# Mutations in a minibinder against the DNA polymerase V autoproteolytic subunit

The binder covers a surface of strands and adjoining loops on the autoproteolytic subunit of bacterial translesion error-prone DNA polymerase V. This surface combines exposed backbone with aromatic, aliphatic and charged side chains. All structures here are computed, and each binding outcome reflects an assessment of the modelled interface rather than a measurement.

Target sequence: MRVTILGRLSPAKIFSQYVDSRVPAGFPSPAADYEELTLSIDDLVDLRAPNVYLVRVSGPSMIGAGIYDGDVLVVNRALEARSGNIVVAYVDGGMTVKRLQISAAGVWLQPENTDYKALAVTESLHVWGVATHNLHSLCSR

Starting binder, 79 residues: SPNYRRYIDQSDEGFRNPVKKIVKKIKRLMKSKEPGAKEKAREAAENLRQLLPVFKDEFGEDNPLYKEAEKLLKEVEAQ

Folding the sequences together gives this model.
């Protein structure tokens, strides 16, 4: 799966206030409703954490993990990579997205598509970051 | 079983190694007279171009490897 690094998130917060602000006019509100409840999308997915990057992916090798062509991964470069994590790693002069598998049999980069073969890691593998979330558009237009 | 940490490199110095390897590969390809060498150099340059903004963020634009890589990209693009 090919990777394009989009960059780090802007410091601006995104708020979702509609639940509280959509209370119809004229309804009595308890005193607790005077406080505006705000929700930043970057708090939900930890987008403001240091070393968090957005990464666009292309190709079908991760569809079994629900990661599709054109999706945007939230990648954390501060997380220690563990077996079972989806990682962005540097292989053969390019960056790729795979599932990291570590077992008694060795270290593997596993695609999430049966049409693709796992890659055995026989030397040091540079892991650029751990994917924590996938931003998948449900509307292609 | 083997120590799994030995296979996984997430260090800052480890990130320099991929960039060093791409730079060396591009330089070799730019000097090569083999058919297709320039096209392979452009492919490697695209991978390097993708990494440079992150490298700059980690190590700064005054880093000698960053400056070398940026100059090399301009040379490849001028072909």
């Amino acid at each position: 799966m090919r990777v394009t690094i989009l960059g780090r998130l802007s410091p601006a917060k995104i708020f979702s206030q509609y639940v509280d602000s959509r209370v119809p006019a004229g309804f009595p509100s308890p005193a607790a409703d005077y406080e505006e409840l705000t929700l930043s999308i970057d708090d939900l997915v930890d987008l403001r954490a240091p070393n968090v990057y957005l990464v666009r992916v292309s190709g079908p090798s991760m569809i079994g993990a629900g990661i599709y062509d054109g999706d945007v991964l939230v990648v954390n470069r501060a997380l220690e990579a563990r077996s079972g994590n989806i990682v962005v790693a540097y292989v053969d002069g390019g960056m790729t997205v795979k599932r990291l598998q570590i077992s008694a049999a060795g270290v593997w980069l596993q695609p999430e598509n049966t049409d693709y073969k796992a890659l055995a890691v026989t030397e040091s593998l540079h892991v650029w970051g751990v994917a924590t979330h996938n931003l998948h558009s449900l509307c292609s237009r | 079983s083997p120590n799994y940490r030995r296979y996984i490199d997430q260090s800052d110095e480890g990130f320099r190694n991929p960039v060093k390897k791409i730079v060396k590969k591009i330089k070799r390809l730019m000097k090569s007279k083999e058919p297709g060498a320039k096209e392979k150099a452009r492919e490697a340059a695209e991978n390097l171009r993708q990494l440079l903004p992150v490298f700059k963020d980690e190590f700064g634009e005054d880093n000698p490897l960053y400056k070398e890589a940026e100059k090399l990209l301009k040379e490849v693009e001028a072909q």

Initially, binder Tyr7 and Asp9 pair with the target backbone at Leu125 and Val127. The binder's second helix lies against target Tyr90, His126 and Trp128, while its third reaches from target Gly93 to Arg8 and Arg77. All mutations are in the binder, and target residues are identified as such.

## 1. Position 4

Phenylalanine in place of Tyr4 is predicted to be tolerated, with no clear change. In the first helix, tyrosine rests on target Val107, whereas phenylalanine, lacking the hydroxyl, only grazes target Ile102. The original contact appears to contribute little, and the starting design is retained.

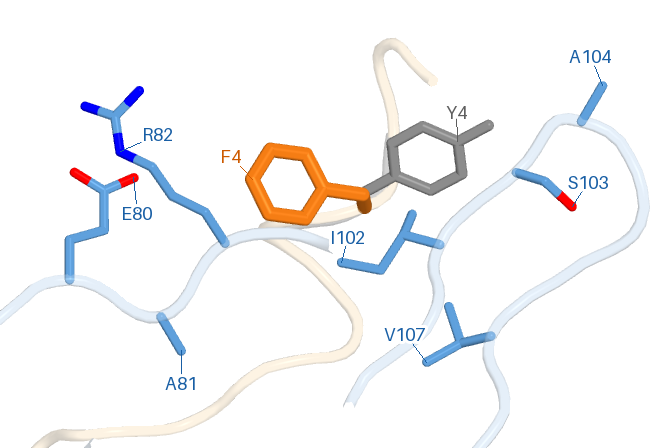
Phenylalanine (orange) in place of Tyr4 (gray), with target residues in blue, including Ile102 and Val107. Throughout, dashed lines are the polar contacts of just the one model drawn; a bond that most other predictions lack is treated as absent in the text.

## 2. Positions 9 and 58

Serine in place of Asp9 and aspartate in place of Glu58 give a poorer predicted binder. Loop residue Asp9 originally pairs with the target backbone, and Glu58 in the third helix forms a salt bridge with target Arg77. The mutant cannot be placed reliably, so the fate of these contacts is unknown.

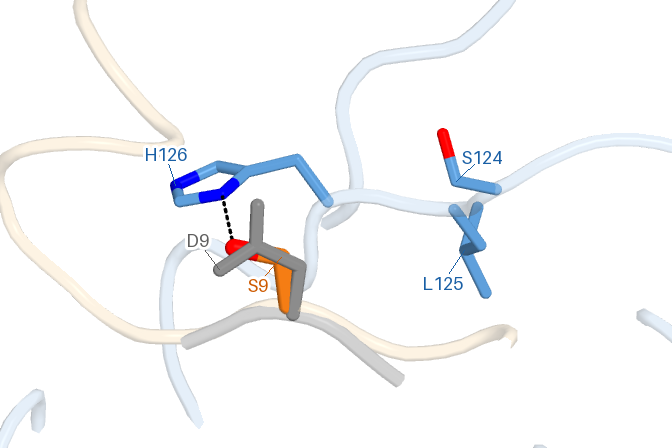
Serine in place of Asp9, beside target Ser124, Leu125 and His126.

## 3. Positions 7, 9 and 51

A mutant with glutamine in place of Tyr7, glutamate in place of Asp9 and alanine in place of Leu51 comes out behind in the prediction. Tyr7 normally covers target Val107, Val121 and Thr122, and Leu51 meets target Met95. Reduced nonpolar surface may be responsible, but there is no dependable model of the complex to show it.

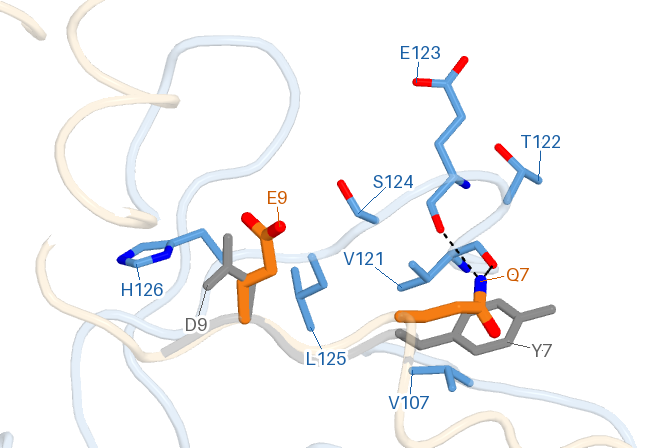
Glutamine in place of Tyr7 and glutamate in place of Asp9, near target Val107, Val121 and His126.

## 4. Positions 14, 51 and 54

Histidine in place of Gly14, with isoleucine in place of both Leu51 and Val54, is predicted to weaken binding. Before mutation, Gly14 skims target His126, Leu51 contacts target Met95, and Val54 sits among target Ile5, Tyr53 and Trp128. The mutant's placement is uncertain, and this combination cannot separate the mutations' effects.

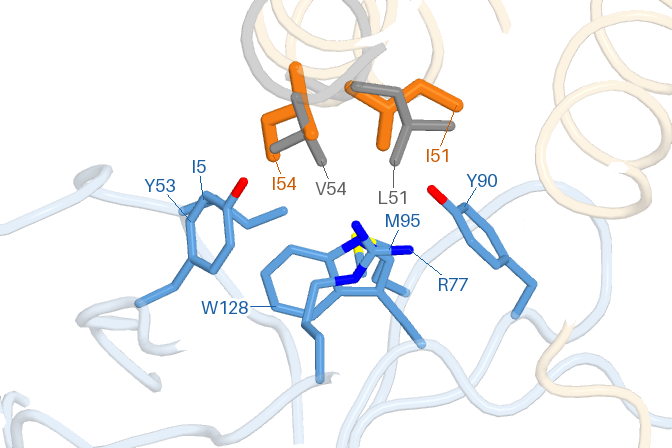
Isoleucine in place of Leu51 and Val54, with target Ile5, Tyr53, Met95 and Trp128.

## 5. Position 14

Histidine in place of Gly14, on its own, makes a poorer predicted binder than the starting design. No reliable bound arrangement emerges. Glycine in the second helix lies close to target His126, so there may be too little room for a ring. This mutation could also account for the preceding result.

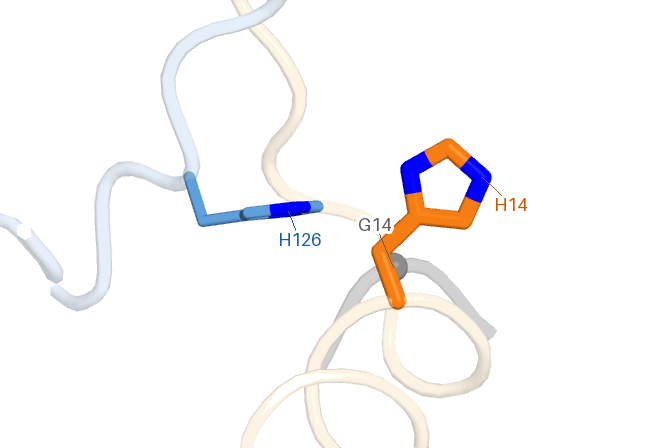
Histidine in place of Gly14, next to target His126.

## 6. Positions 10, 15 and 57

Combining tyrosine in place of Gln10, leucine in place of Phe15 and tryptophan in place of Asp57 is predicted to be damaging. Gln10 originally hydrogen-bonds to the backbone of target Leu79 and Ala81, Phe15 lies on target His126 and Trp128, and Asp57 engages target Arg8 and Tyr53. Bulky rings may suit the polar sites poorly, although the new contacts cannot be established.

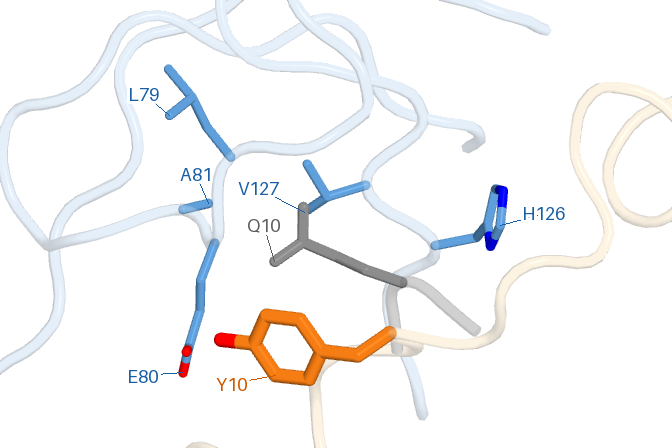
Tyrosine in place of Gln10, near target Leu79, Glu80 and Ala81.

## 7. Positions 4, 18 and 50

With serine in place of Tyr4, leucine in place of Pro18 and asparagine in place of Gln50, the mutant is a far better predicted binder. It becomes the best design so far.

In the third helix, Gln50 hydrogen-bonds to the backbone of target Val3. The shorter Asn50 bonds to the backbone at both target Val3 and Ile5, suggesting that its amide fits this strand more closely. Leu18 keeps proline's contact with target Tyr90 and may steady the second helix by restoring a backbone NH. Ser4 gives up target Val107, and positions 15 and 18 lose their packing against target His126 in this model. No single mutation can be credited with the gain.

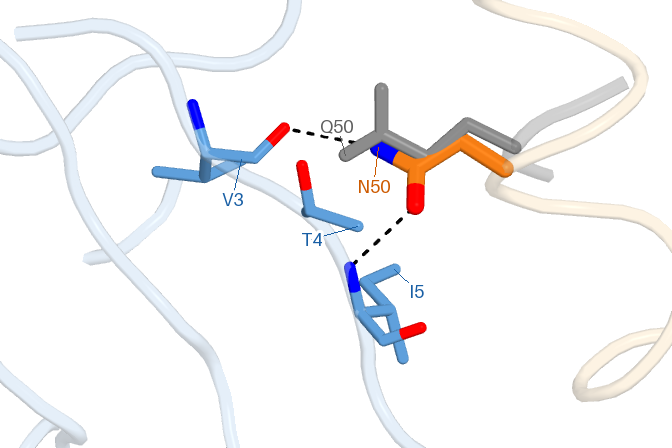
Asparagine in place of Gln50, alongside target Val3, Thr4 and Ile5.

## 8. Position 54

Threonine in place of Val54 is predicted to strengthen binding and is carried forward. The side chain stays against target Trp128 but exchanges target Ile5 and Tyr53 for Arg77. Threonine adds a hydroxyl within a valine-like shape, which plausibly suits this border between aromatic and charged groups. Elsewhere, Asp9 gains a hydrogen bond to target His126.

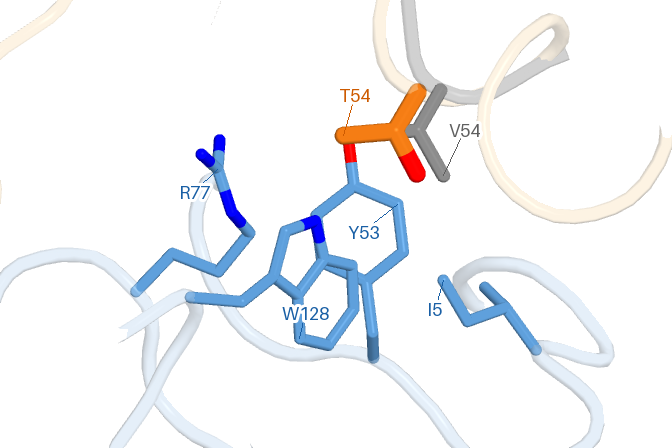
Threonine in place of Val54, among target Ile5, Tyr53, Arg77 and Trp128.

## 9. Positions 58 and 72

Aspartate in place of Glu58, with alanine in place of Leu72, comes out ahead in the prediction, and both join the best design so far. The shorter acid preserves the salt bridge to target Arg77, perhaps with less flexibility to lose. Position 72, in the fourth helix, has no consistent target contact before or after. The contacts therefore do not explain the gain or assign it to either mutation.

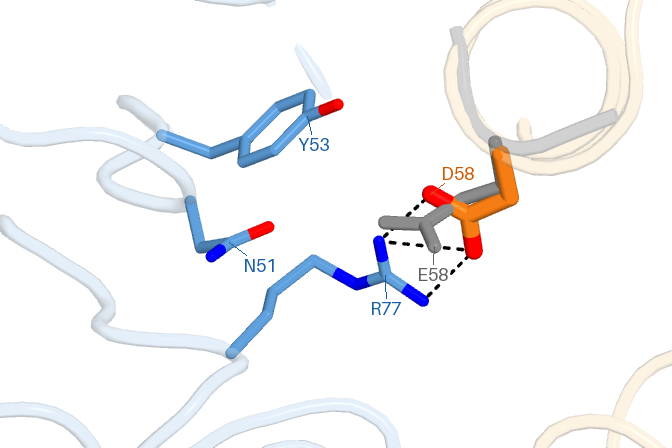
Aspartate in place of Glu58, with target Asn51, Tyr53 and Arg77.

## 10. Positions 47 and 57

Methionine in place of Asn47 and glutamine in place of Asp57 are predicted to weaken binding greatly. Met47 lies against target Tyr90, Gly93 and Gly94 but lacks asparagine's hydrogen bond to the Gly93 backbone. Gln57 hydrogen-bonds to target Arg8 and Tyr53 but, being neutral, forfeits the salt bridge. Target His126 also loses contacts with binder Asp9, Phe15 and Leu18. The added packing apparently cannot offset these losses.

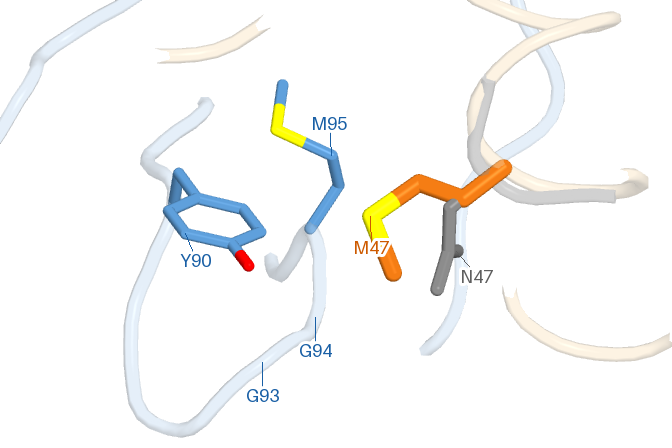
Methionine in place of Asn47, near target Tyr90, Gly93 and Gly94.

## 11. Position 10

Asparagine in place of Gln10 yields a poorer predicted binder. It keeps the hydrogen bond to the backbone of target Leu79 but loses that to Ala81, along with packing against target Glu80, Ala81 and Val127. Neighbouring Asp9 also loses a hydrogen bond to target His126. Since both side chains end in an amide, glutamine's extra reach is the likely difference.

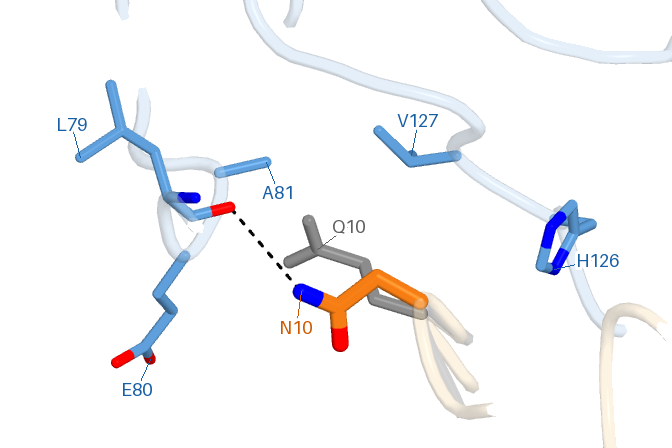
Asparagine in place of Gln10, beside target Leu79, Glu80, Ala81 and Val127.

## 12. Positions 7, 9 and 54

The mutant carrying phenylalanine in place of Tyr7, asparagine in place of Asp9 and leucine in place of Thr54 comes out far behind in the prediction. Backbone pairing survives, but Phe7 trades target Thr122 for Val107, and Asn9 lacks aspartate's additional hydrogen bond to target His126. Leu54 leaves target Tyr53 and Arg77 for Ile5, while Asn50 loses its bonds to the target backbone and Phe15 leaves target Trp128. The larger leucine may displace the third helix, though its effect is not isolated.

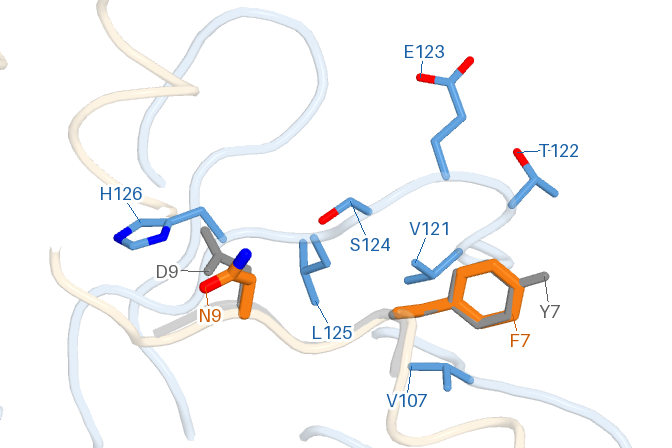
Phenylalanine in place of Tyr7 and asparagine in place of Asp9, with target Val107, Glu123 and His126.

## 13. Positions 11 and 57

Leucine in place of Ser11, together with glutamine in place of Asp57, is predicted to be severely damaging. Ser11 is a small loop residue that brushes target His126, and Asp57 pairs with target Arg8. Crowding and loss of charge are both possible causes, but the mutant has no trustworthy modelled position. Both mutants containing Gln57 fare very poorly, each alongside another mutation.

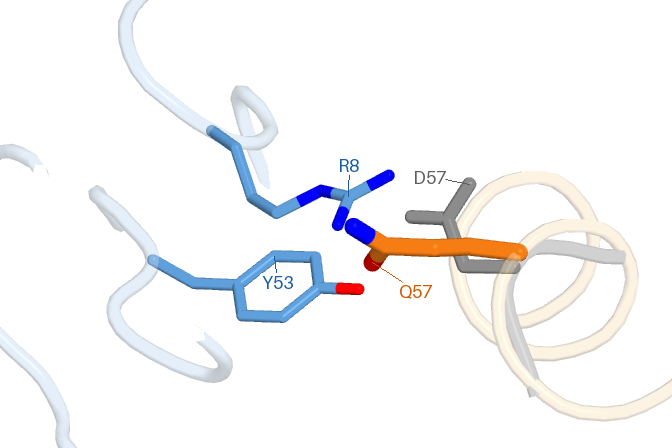
Glutamine in place of Asp57, overlaid on the earlier design's pose, with target Arg8 and Tyr53.

## 14. Positions 4, 5 and 58

Valine in place of both Ser4 and Arg5, plus glutamine in place of Asp58, is predicted to weaken binding. In the best design so far, Ser4 bonds to the backbone of target Ser103, and Arg5 to target Glu80 and the Ala81 backbone. Val4 instead touches target Ile102, and Val5 has no persistent partner. Gln58 reduces the salt bridge with target Arg77 to a hydrogen bond, and some contacts with target His126 and Arg8 disappear. Lost charge pairing is a plausible contributor.

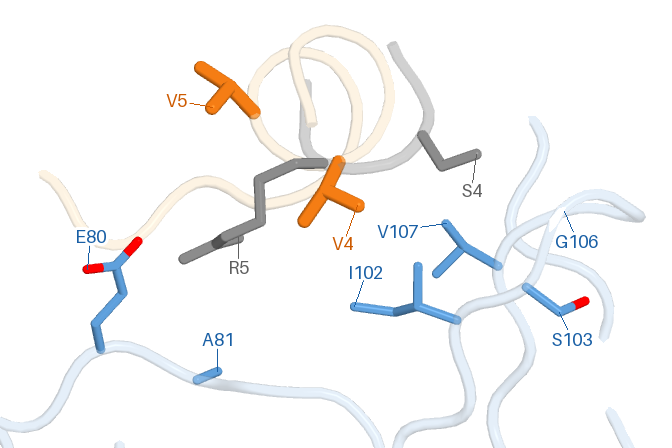
Valine in place of Ser4 and Arg5, near target Glu80, Ile102 and Ser103.

## 15. Positions 22, 47 and 51

Glutamate in place of Ile22, serine in place of Asn47 and phenylalanine in place of Leu51 produce a poorer predicted binder. The original contacts, with target Tyr90, Gly93 and Met95 respectively, persist, while Glu22 adds a hydrogen bond to target Tyr90 and Phe51 leans on the same ring. However, Phe15 separates from target His126 and Trp128, and Asn50 no longer packs against target Ile5. Local gains may come at the expense of the surrounding fit.

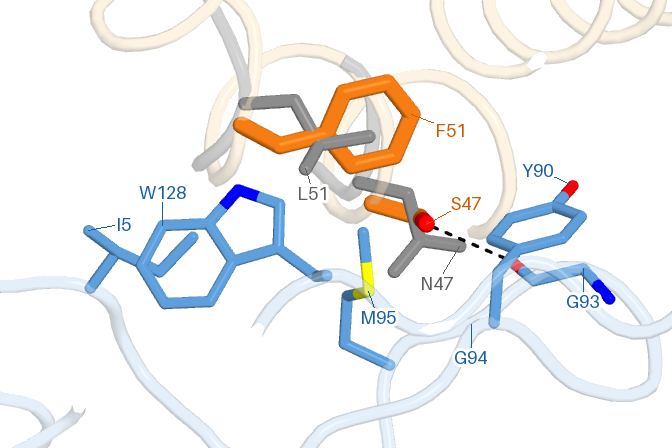
Serine in place of Asn47 and phenylalanine in place of Leu51, with target Tyr90, Gly93 and Met95.

## 16. Positions 9, 10 and 47

With glutamine in place of Asp9, serine in place of Gln10 and glutamate in place of Asn47, the mutant is a much poorer predicted binder. Gln9 keeps only the hydrogen bonds made by its backbone, and Ser10 no longer reaches target Leu79 through Ala81. Glu47 shifts its hydrogen bond from the backbone of target Gly93 to that of Met95, and Ile8 gains packing. Shortening position 10 probably contributes, given the result with asparagine alone.

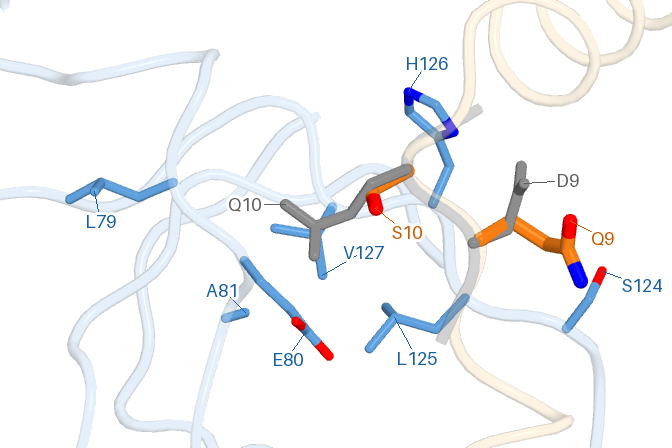
Glutamine in place of Asp9 and serine in place of Gln10, near target Leu79, Ala81 and His126.

## 17. Positions 5, 7 and 8

Alanine in place of Arg5, methionine in place of Tyr7 and valine in place of Ile8 leave predicted binding about the same and are not kept. The salt bridge to target Glu80 disappears. Met7 retains backbone pairing and adds target Val107 and Val121, while Val8 touches target Ile102 and Val127 as well as Leu100. Broader packing may compensate, or the salt bridge may matter little.

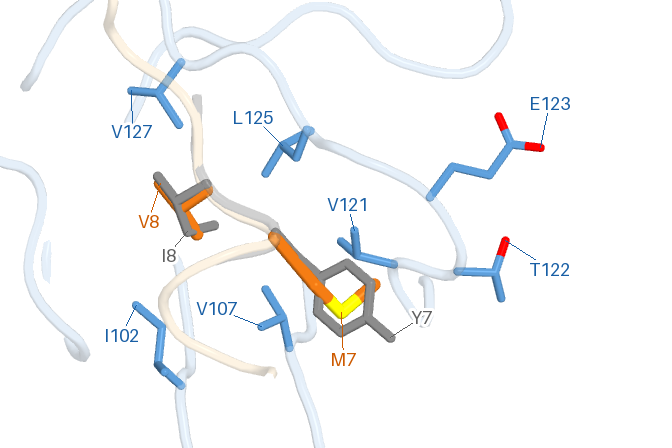
Methionine in place of Tyr7 and valine in place of Ile8, with target Ile102, Val107, Val121 and Val127.

## 18. Positions 7, 8 and 9

Lysine in place of Tyr7, valine in place of Ile8 and serine in place of Asp9 are predicted to be tolerated, without displacing the best design so far. Lys7 exchanges packing against target Thr122 and Glu123 for Val107 and bonds to the target Val121 backbone. Val8 moves from target Leu100 to Val107, and Ser9 loses aspartate's extra bond to target His126. Backbone pairing with target Leu125 and Val127 persists, which may explain why such different side chains are accommodated.

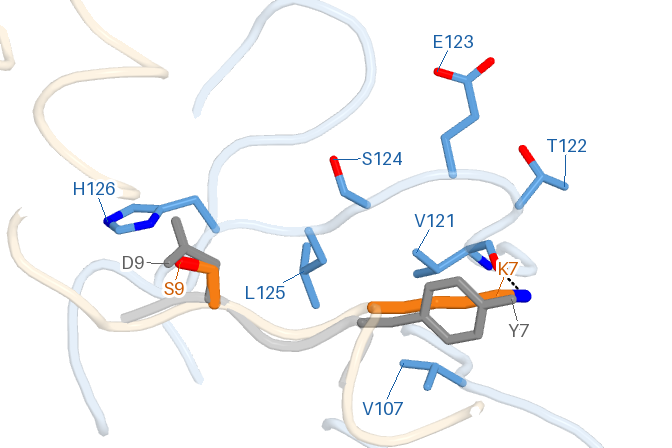
Lysine in place of Tyr7 and serine in place of Asp9, beside target Val107, Val121, Leu125 and His126.

## The resulting design

The best design overall is mutant 9, a far better predicted binder than the starting design, with a confidently modelled interface. It carries serine in place of Tyr4, leucine in place of Pro18, asparagine in place of Gln50, threonine in place of Val54, aspartate in place of Glu58 and alanine in place of Leu72.

Final sequence: SPNSRRYIDQSDEGFRNLVKKIVKKIKRLMKSKEPGAKEKAREAAENLRNLLPTFKDDFGEDNPLYKEAEKALKEVEAQ

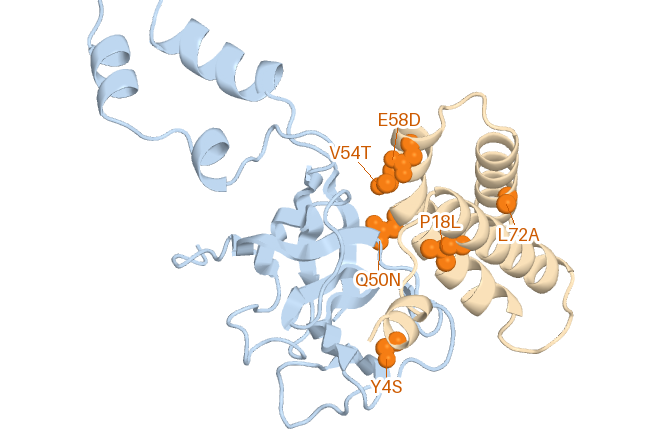
The whole final complex, with the target in pale blue, the binder in pale orange and side chains that differ from the start as orange spheres.

## What the predictions favor

The predictions favor a binder that satisfies the target's exposed backbone. Binder positions 7 and 9 pair with target Leu125 and Val127 through the main chain and accept some side-chain variation in the improved design. Elsewhere, amides of suitable length are preferred: glutamine at position 10 for target Leu79 and Ala81 and, on the evidence of combined mutations, asparagine at 50 for target Val3 and Ile5 and at 47 for target Gly93.

Nonpolar side chains at binder positions 15, 18, 22 and 51 cover target Tyr90, Met95, His126 and Trp128. Next to this patch, the predictions favor a compact, polar threonine at 54 and acidic residues at 57 and 58, facing target Arg8 and Arg77.

Single mutations argue against histidine in place of Gly14 and against shortening Gln10. With less certainty, the combined mutants argue against neutralizing the acids at 57 and 58, enlarging positions 11 or 54, and adding local contacts at the cost of those made by Phe15 and Asn50.